The starting design is a nanobody that rests all three of its CDR loops against LolB, an outer-membrane lipoprotein from Oxalobacteraceae. All structures and changes in binding described here come from computation, not measurement.

Starting design: DVQLVESGGGLVQPGGSLRLSCAASGFTFSDHDMGWFRQAPGKEREFIGAIGGSFGTTYYEVSEKGRFTISRDNSKNTLYLQMNSLRPEDTAVYYCAALAADDNFFRVDYWGQGTLVTVSS

Target: MLKKLLPLTLVCLSLSACSTLSSPFSSGAAPSANTVAPYREQVELTGRLNVVYQKDDKPESATVNFNWQQTAQRTDVTLYSPVGSTLATIAVTPREAVLTQSGKAPRSAPDVDTLSAQMLGWSLPVSGLRDWLQGYAVGADGKRFVASPANDSVTTKDGWRLRYVSWQEVGQNAADKTPGALPQPRRIDAERNASAQADAVSLRIVLDPAPSAPAP

Structure prediction before any mutation:
Amino acid sequence: MLKKLLPLTLVCLSLSACSTLSSPFSSGAAPSANTVAPYREQVELTGRLNVVYQKDDKPESATVNFNWQQTAQRTDVTLYSPVGSTLATIAVTPREAVLTQSGKAPRSAPDVDTLSAQMLGWSLPVSGLRDWLQGYAVGADGKRFVASPANDSVTTKDGWRLRYVSWQEVGQNAADKTPGALPQPRRIDAERNASAQADAVSLRIVLDPAPSAPAP
Amino acid sequence: DVQLVESGGGLVQPGGSLRLSCAASGFTFSDHDMGWFRQAPGKEREFIGAIGGSFGTTYYEVSEKGRFTISRDNSKNTLYLQMNSLRPEDTAVYYCAALAADDNFFRVDYWGQGTLVTVSS
Repeated sequence: MLKKLLPLTLVCLSLSACSTLSSPFSSGAAPSANTVAPYREQVELTGRLNVVYQKDDKPESATVNFNWQQTAQRTDVTLYSPVGSTLATIAVTPREAVLTQSGKAPRSAPDVDTLSAQMLGWSLPVSGLRDWLQGYAVGADGKRFVASPANDSVTTKDGWRLRYVSWQEVGQNAADKTPGALPQPRRIDAERNASAQADAVSLRIVLDPAPSAPAP
Repeated sequence: DVQLVESGGGLVQPGGSLRLSCAASGFTFSDHDMGWFRQAPGKEREFIGAIGGSFGTTYYEVSEKGRFTISRDNSKNTLYLQMNSLRPEDTAVYYCAALAADDNFFRVDYWGQGTLVTVSS
């Protein structure tokens, strides 16, 4: 019995790495001391994203607003200009990613990171962000990382360096800072160095405070 | 009481080098990206480059690539600008800047007082 479960466990871990919407954190144990909220398969997040990327061997920068809508089976990202015009939409399911730029025909591919690099000029790591936006990651050692002010940095197994730079308190008591408010990531820095397969990318993400929603 | 205090400016001949320092206090230095700017007489203040607080990654204005090097020492709360192969057009007041730690990326939250660099034969 134990021998047969080991191969299945390894397959499940590999499925969580790059191309699935399944998160190991939705079925894992709650974090000790509860430094962030338990992982939620259904969530809506908004914020701003700055990216520094390479174009014709020169660094370029872009800043966008975003909406992130996520369920267990789907992620929908909308990128907006600073004045609210839709720039692009990205829909990810277990089967495919579809990216639509405003005024252009949609394109699809199985790998959202490659698709975003081709169409936007930079890779948006949607599968990683599904965990990182909530303070969760799989480290380079394959182990669970849960962010806190005291433990704010990790290198993921996909080669991204993360730092949780600043925090905000959310929940029913966040405004008056009474006990029971949970720290939520506010600013996340994520960076991937250049390699033979990909150019360097630096992301700076700031999450809006959650609307006055109760804990999940 | 945020303070950014530049030092190391002065008069240098063309082809020379200078190293500017910026001592920071009154805020969490490692949470801020840091930048160098300059303002030549009669010109608008211009961006030279920046260095990240999280990973120390540098970004330079393309025209300054290879001559200028930005570094930081978070244990000393100090930002540096090494300037090599200086030219008369590099004459300017050089400003240290703490960039936003929040949702207005590359906005300057705090400015230093500036230090004058004069490149003249």

Numbering runs sequentially along each chain and follows no antibody scheme. The nanobody sits on an arginine-rich stretch of β-strands. In CDR1, Asp31 forms a salt bridge with target Arg163, and Asp33 pairs with target Arg187 and Arg204. In CDR2, Ser54 hydrogen-bonds to target Arg163 and Asp189, while Phe55 lies against the strands beside it. In CDR3, Asp103 pairs with target Arg186, and Phe105 leans on target Arg48, Asn50, Arg204 and Val206.

## Round 1: position 100

What does p.Ala100Ser, in CDR3, do to the starting design?

It ranks higher and is carried forward. The backbone of Ala100 hydrogen-bonds to target Arg187, whereas Ser100 has no lasting contact with LolB. Serine adds a small polar group, but the contacts do not explain the gain.

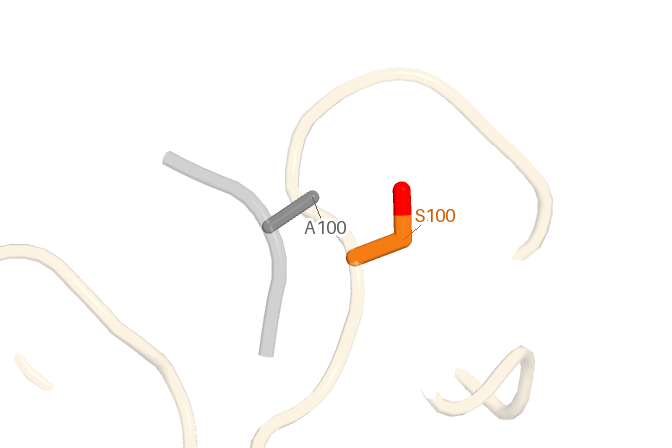
The p.Ala100Ser site, with the old side chain gray and the new one orange; target residues, blue in close-ups, are too distant to appear here. The close-ups each come from a single predicted structure, whose polar contacts are dashed; the discussion ignores those that don't recur across predictions.

## Round 2: position 55

With Ser100 in place, how does p.Phe55Ser fare in CDR2?

The calculation strongly disfavors it, so Phe55 stays. The phenyl ring covers target Arg161, Leu162, Arg163, Asp189, Ala190 and Glu191, while the serine variant cannot be placed reliably on LolB. Even charged side chains have hydrocarbon stems on which a ring can rest, and serine is probably too small and polar to cover them.

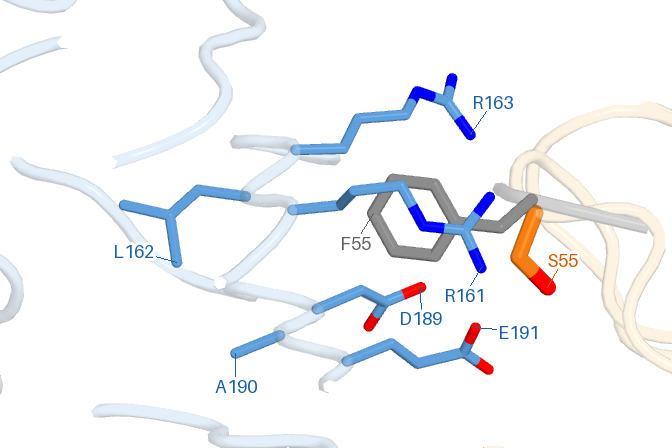
The p.Phe55Ser variant overlaid on the earlier pose, with target Arg161 to Arg163 and Asp189 to Glu191.

## Round 3: position 54

What follows from p.Ser54Phe, next door in CDR2?

The variant ranks far below the best design so far and is dropped. Ser54 nestles against target Arg163 and Asp189 and hydrogen-bonds to both. With phenylalanine, no dependable binding arrangement emerges. The likely trouble is a bulky ring, with no hydroxyl, in a tight polar spot.

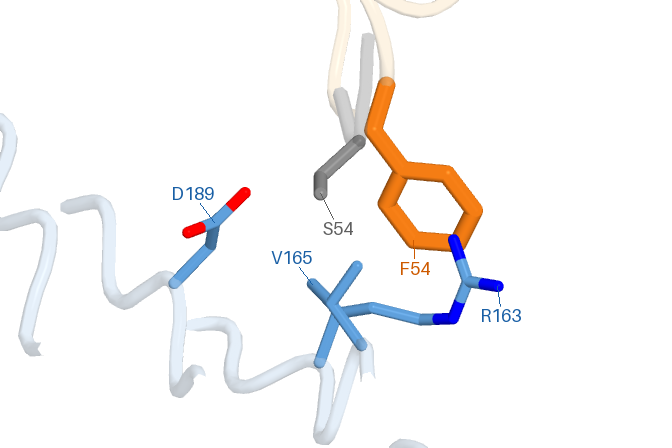
The p.Ser54Phe site beside target Arg163, Val165 and Asp189.

## Round 4: position 55

How does the CDR2 mutation p.Phe55Tyr compare with the best design so far?

It ranks far worse and is not kept. Tyrosine retains the ring that lies over target Arg161 to Arg163 and Asp189 to Glu191, yet the nanobody's placement becomes uncertain. The added hydroxyl may lack room or a bonding partner, though there are no trustworthy new contacts to confirm this.

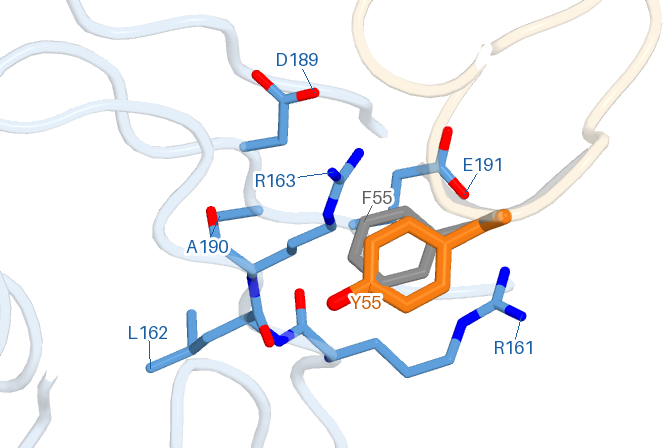
The p.Phe55Tyr variant superimposed on the earlier pose, among target Arg161 to Arg163 and Asp189 to Glu191.

## Round 5: position 55

What happens with p.Phe55Leu, which puts an aliphatic side chain in CDR2?

The modelled interaction gets much weaker, and Phe55 is retained. The ring's broad contact around target Leu162 and Ala190 gives way to a complex with no well-defined geometry. Leucine is hydrophobic but shorter and branched, which suggests that this surface also selects for shape.

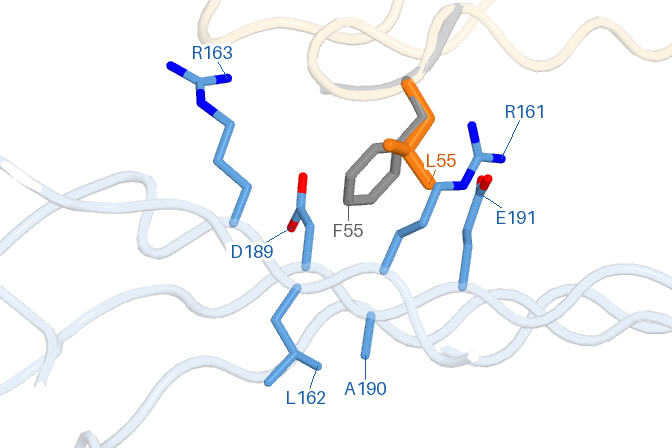
The p.Phe55Leu variant set onto the earlier pose, with target Arg161 to Arg163 and Asp189 to Glu191.

## Round 6: position 103

Where does p.Asp103Trp, in CDR3, rank?

It ranks lower than the best design so far and is set aside. In the Ser100 design, Asp103 forms its salt bridge with target Arg48. Tryptophan instead lies against that arginine and makes a backbone hydrogen bond to target Thr63. These contacts apparently do not repay the lost charge pair.

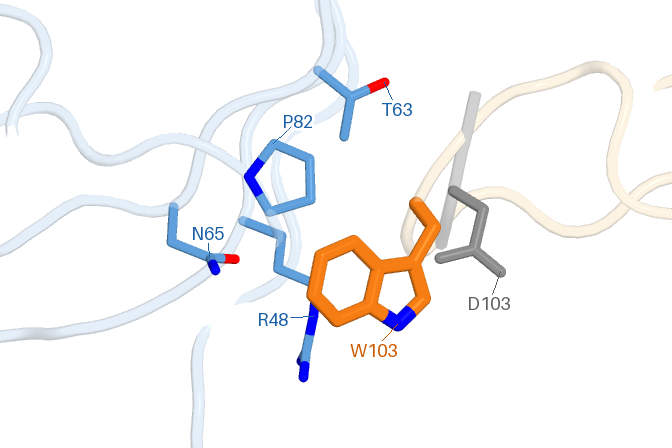
The p.Asp103Trp site with target Arg48, Thr63, Asn65 and Pro82.

## Round 7: position 55

What does the calculation make of p.Phe55Met in CDR2?

It is heavily disfavored, leaving Phe55 in place. Flexible methionine might in principle mould itself to the ring's footprint around target Leu162 and Ala190, but the variant finds no reliable position. Taken with serine, tyrosine and leucine, this points to a need for a flat, wholly nonpolar ring.

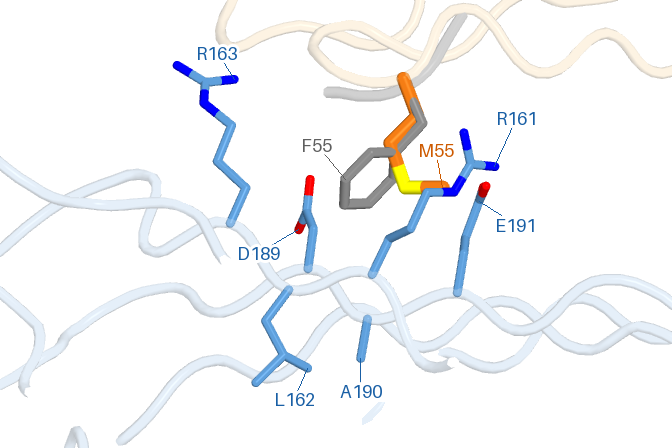
The p.Phe55Met variant overlaid on the earlier pose, beside target Arg161 to Arg163 and Asp189 to Glu191.

## Round 8: position 105

How does the design respond to p.Phe105Asn in CDR3?

The modelled interaction gets much stronger, and Asn105 joins Ser100 in the best design so far. Before the mutation, Phe105 rests on target Asn50 and Arg204; Asn105 has no persistent partner.

The gains appear nearby. Binder Asp102 now hydrogen-bonds to target Ser166 and makes a backbone hydrogen bond to target Arg186, and binder Asp103 makes one to target Arg187. Binder Asp31 loses its contact with target Val165. Removing the ring plausibly lets CDR3 settle better along the strands, so a residue that touches the target is not necessarily helping.

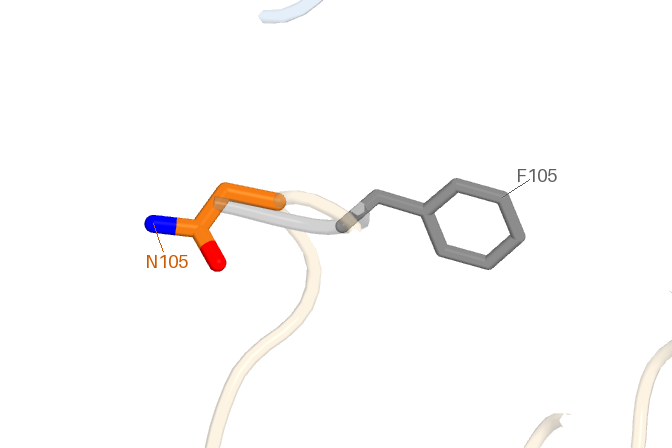
The p.Phe105Asn site, with the old binder overlaid on the new pose and no target residue near enough to draw.

## Round 9: position 104

What is the effect of the neighbouring CDR3 mutation p.Asn104Gly?

The design ranks worse, so Asn104 remains. Asparagine hydrogen-bonds to the backbone of target Arg48 and Arg204 and fits against target Asn50, Arg204 and Val206. Glycine offers only a backbone hydrogen bond to that Asn50.

Binder Ser100 gains a backbone hydrogen bond to target Arg204, but binder Asp103 loses its links to target Arg48 and Arg187. The asparagine amide seems to anchor this part of the loop.

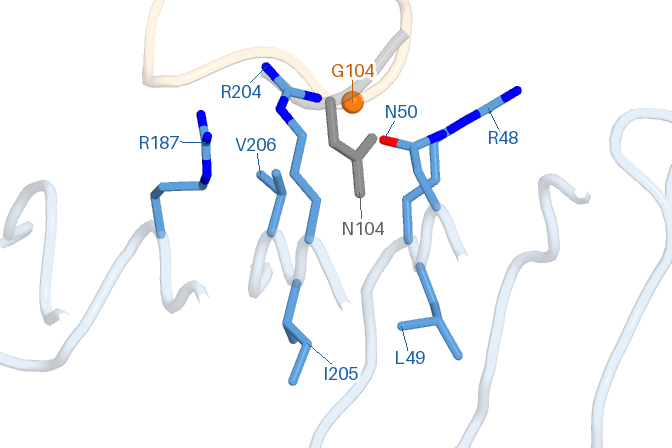
The p.Asn104Gly site with target Arg48 to Asn50, Arg187 and Arg204 to Val206.

## Round 10: position 31

In CDR1, what comes of p.Asp31Asn?

The calculation disfavors it, and it is not carried forward. Asp31 forms a salt bridge with target Arg163, whereas neutral Asn31 rests on target Val165. The nanobody shifts: its Phe55 gains contact with target Arg163, its Tyr59 trades target Ser61 for Val52, and its Asp103 lets go of target Arg48 and Arg187. Since aspartate and asparagine are similar in size, charge is probably what matters.

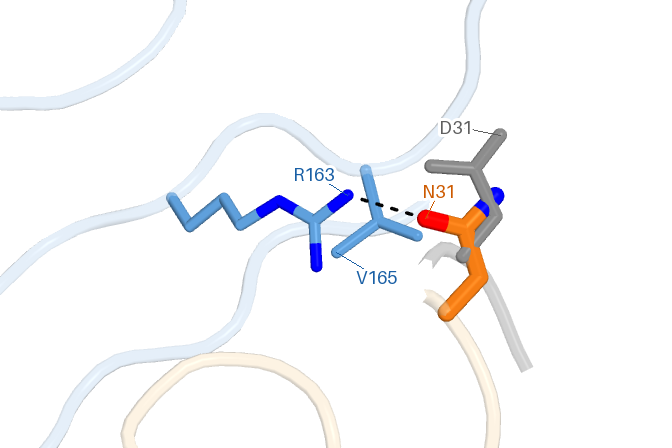
The p.Asp31Asn site beside target Arg163 and Val165.

## Round 11: position 33

How does p.Asp33Gly, also in CDR1, turn out?

It ranks far lower, and Asp33 stays. Aspartate forms salt bridges with target Arg187 and Arg204, while glycine keeps no stable contact. The nanobody moves, gaining contacts with target Arg161, Arg163 and Arg187 and losing others with target Ser61, Ser166 and Ser202.

Asp33 sits near the like charge of target Asp189, but attraction to the arginines appears to outweigh that repulsion. Glycine's flexibility may add to the cost.

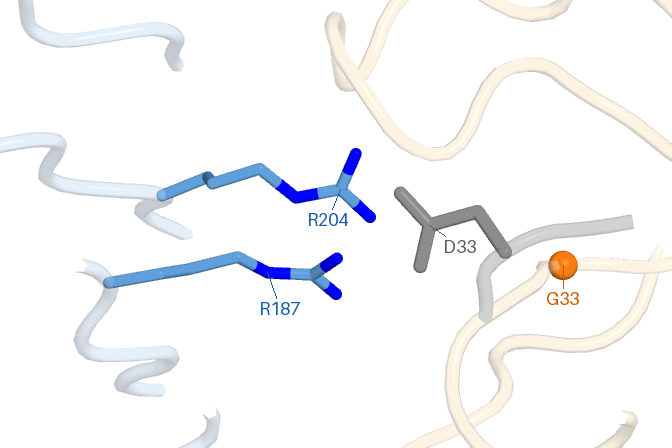
The p.Asp33Gly site with target Arg187 and Arg204.

## Round 12: position 101

What does p.Ala101Gln bring about in CDR3?

It is favored by the calculation, so the best design so far now carries Ser100, Gln101 and Asn105. Alanine only grazes target Val165, Ser166 and Arg187. Glutamine lies against that Val165 and makes a backbone hydrogen bond to Ser166, its longer side chain probably filling space that alanine leaves open.

Elsewhere, binder Tyr59 gains contact with target Val52 and Arg204, and a backbone hydrogen bond to target Arg163 passes from binder Ser30 to Asp31.

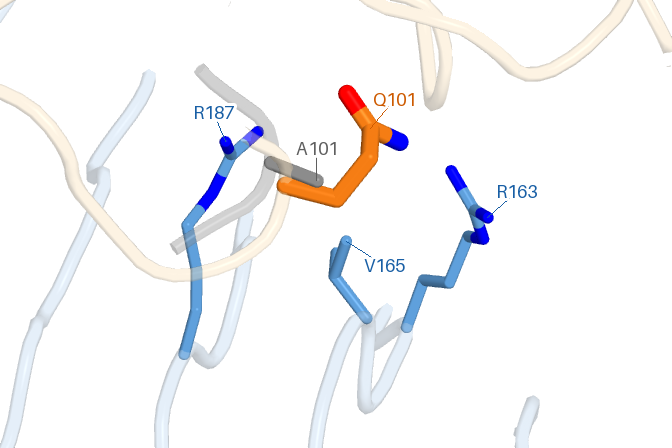
The p.Ala101Gln site with target Arg163, Val165 and Arg187.

## Round 13: position 104

With Gln101 now in CDR3, how does p.Asn104Gly fare?

The modelled interaction again gets weaker, and the mutation is dropped. Asn104 here has its earlier contacts plus a further hydrogen bond to target Arg48, all exchanged for glycine's backbone hydrogen bond to target Asn50.

The loop finds alternatives: Gln101 switches its backbone bond from target Ser166 to Arg187, Asp102 leans on target Arg186, and Asn105 hydrogen-bonds to target Arg48. Yet binder Asp103 once more loses target Arg48 and Arg187, supporting the idea that Asn104 holds its neighbour in position.

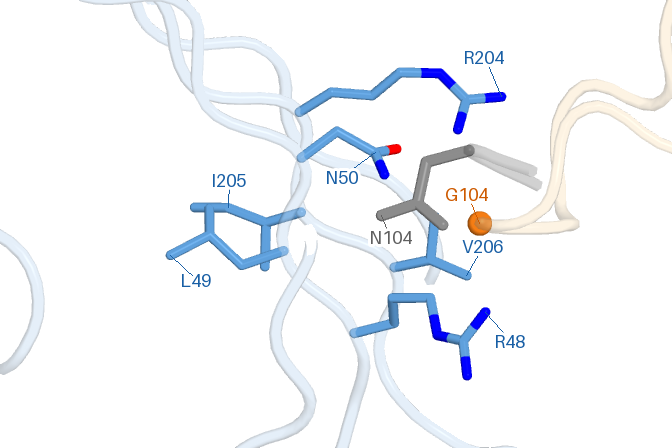
The p.Asn104Gly site among target Arg48 to Asn50 and Arg204 to Val206.

## Round 14: position 54

Where does p.Ser54His, in CDR2, stand against the best design so far?

It ranks much worse, so Ser54 is kept. Histidine preserves serine's hydrogen bond and close contact with target Arg163, but neither with target Asp189. Binder Asp31 also loses its salt bridge to that arginine, and binder Tyr59 parts from target Val52 and Arg204. With a polar ring and a nonpolar one both faring poorly, size is the likely limit.

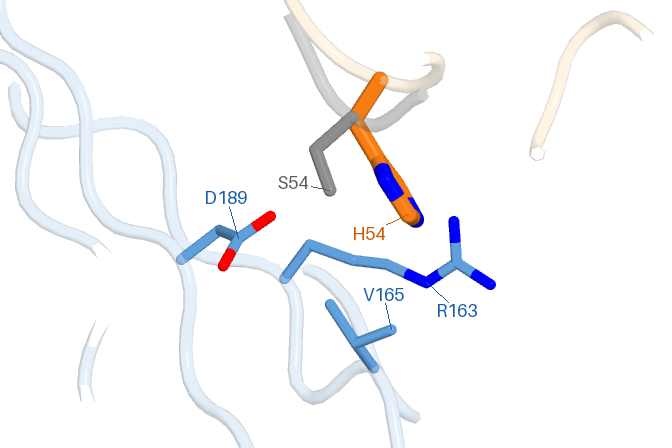
The p.Ser54His site beside target Arg163, Val165 and Asp189.

## Round 15: position 101

What is the result of p.Gln101Pro in CDR3?

The calculation disfavors it by a wide margin, and Gln101 remains. Glutamine's contact with target Val165 and backbone hydrogen bond to target Ser166 disappear, and proline merely brushes target Arg187. Binder Asp103 loses its backbone bond to that arginine, while binder Asn104 loses a hydrogen bond to target Arg48 and its packing against target Arg204.

Alanine also makes little contact here yet supports those neighbours better. Proline's constrained backbone, which lacks an amide hydrogen, therefore probably distorts the loop.

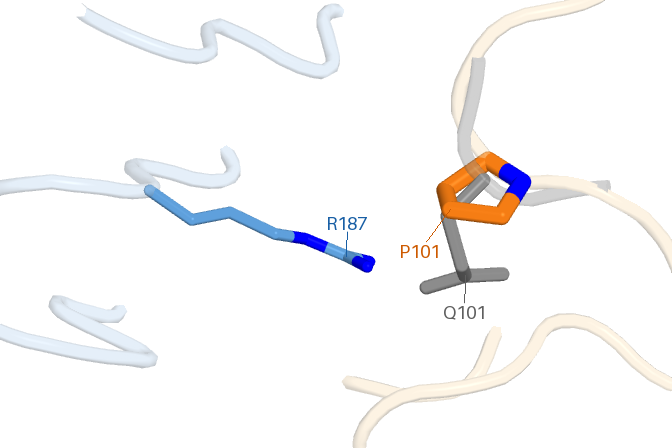
The p.Gln101Pro site near target Arg187, with the old binder overlaid on the new pose.

## What the predictions favor

The best design overall combines p.Ala100Ser, p.Ala101Gln and p.Phe105Asn. It ranks far higher than the start, and its interface is predicted with confidence.

Final design: DVQLVESGGGLVQPGGSLRLSCAASGFTFSDHDMGWFRQAPGKEREFIGAIGGSFGTTYYEVSEKGRFTISRDNSKNTLYLQMNSLRPEDTAVYYCAALSQDDNNFRVDYWGQGTLVTVSS

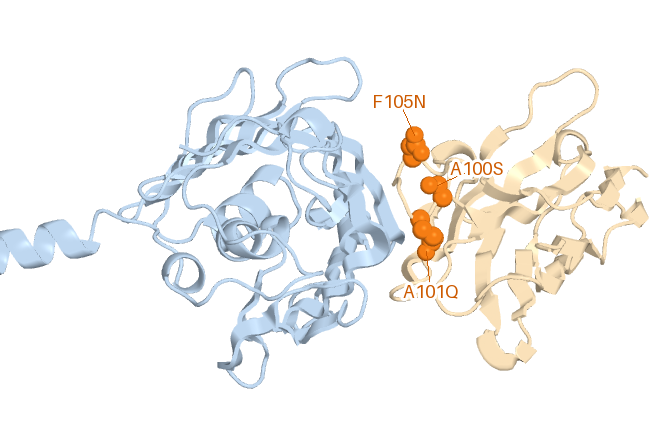
The whole final complex, with LolB pale blue, the nanobody pale orange and the side chains that differ from the start as orange spheres.

On this arginine-rich face of LolB, the predictions favor well-placed negative charges: binder Asp31 against target Arg163, Asp33 against target Arg187 and Arg204, and Asp103 against target Arg48. In CDR2 they favor a small hydrogen-bonding serine at 54 and specifically phenylalanine at 55. In CDR3 they favor Gln101 reaching target Val165, an anchoring amide at 104, and polar Ser100 and Asn105, neither of which needs a steady contact. Binder Thr57, Tyr59 and Asp102 also line the interface, though no round tests them.

The predictions argue against removing the salt-bridging aspartates, putting a ring at binder position 54, or replacing Phe55 even with a close relative. Within CDR3, they disfavor proline at 101, glycine at 104 and the original bulky phenylalanine at 105.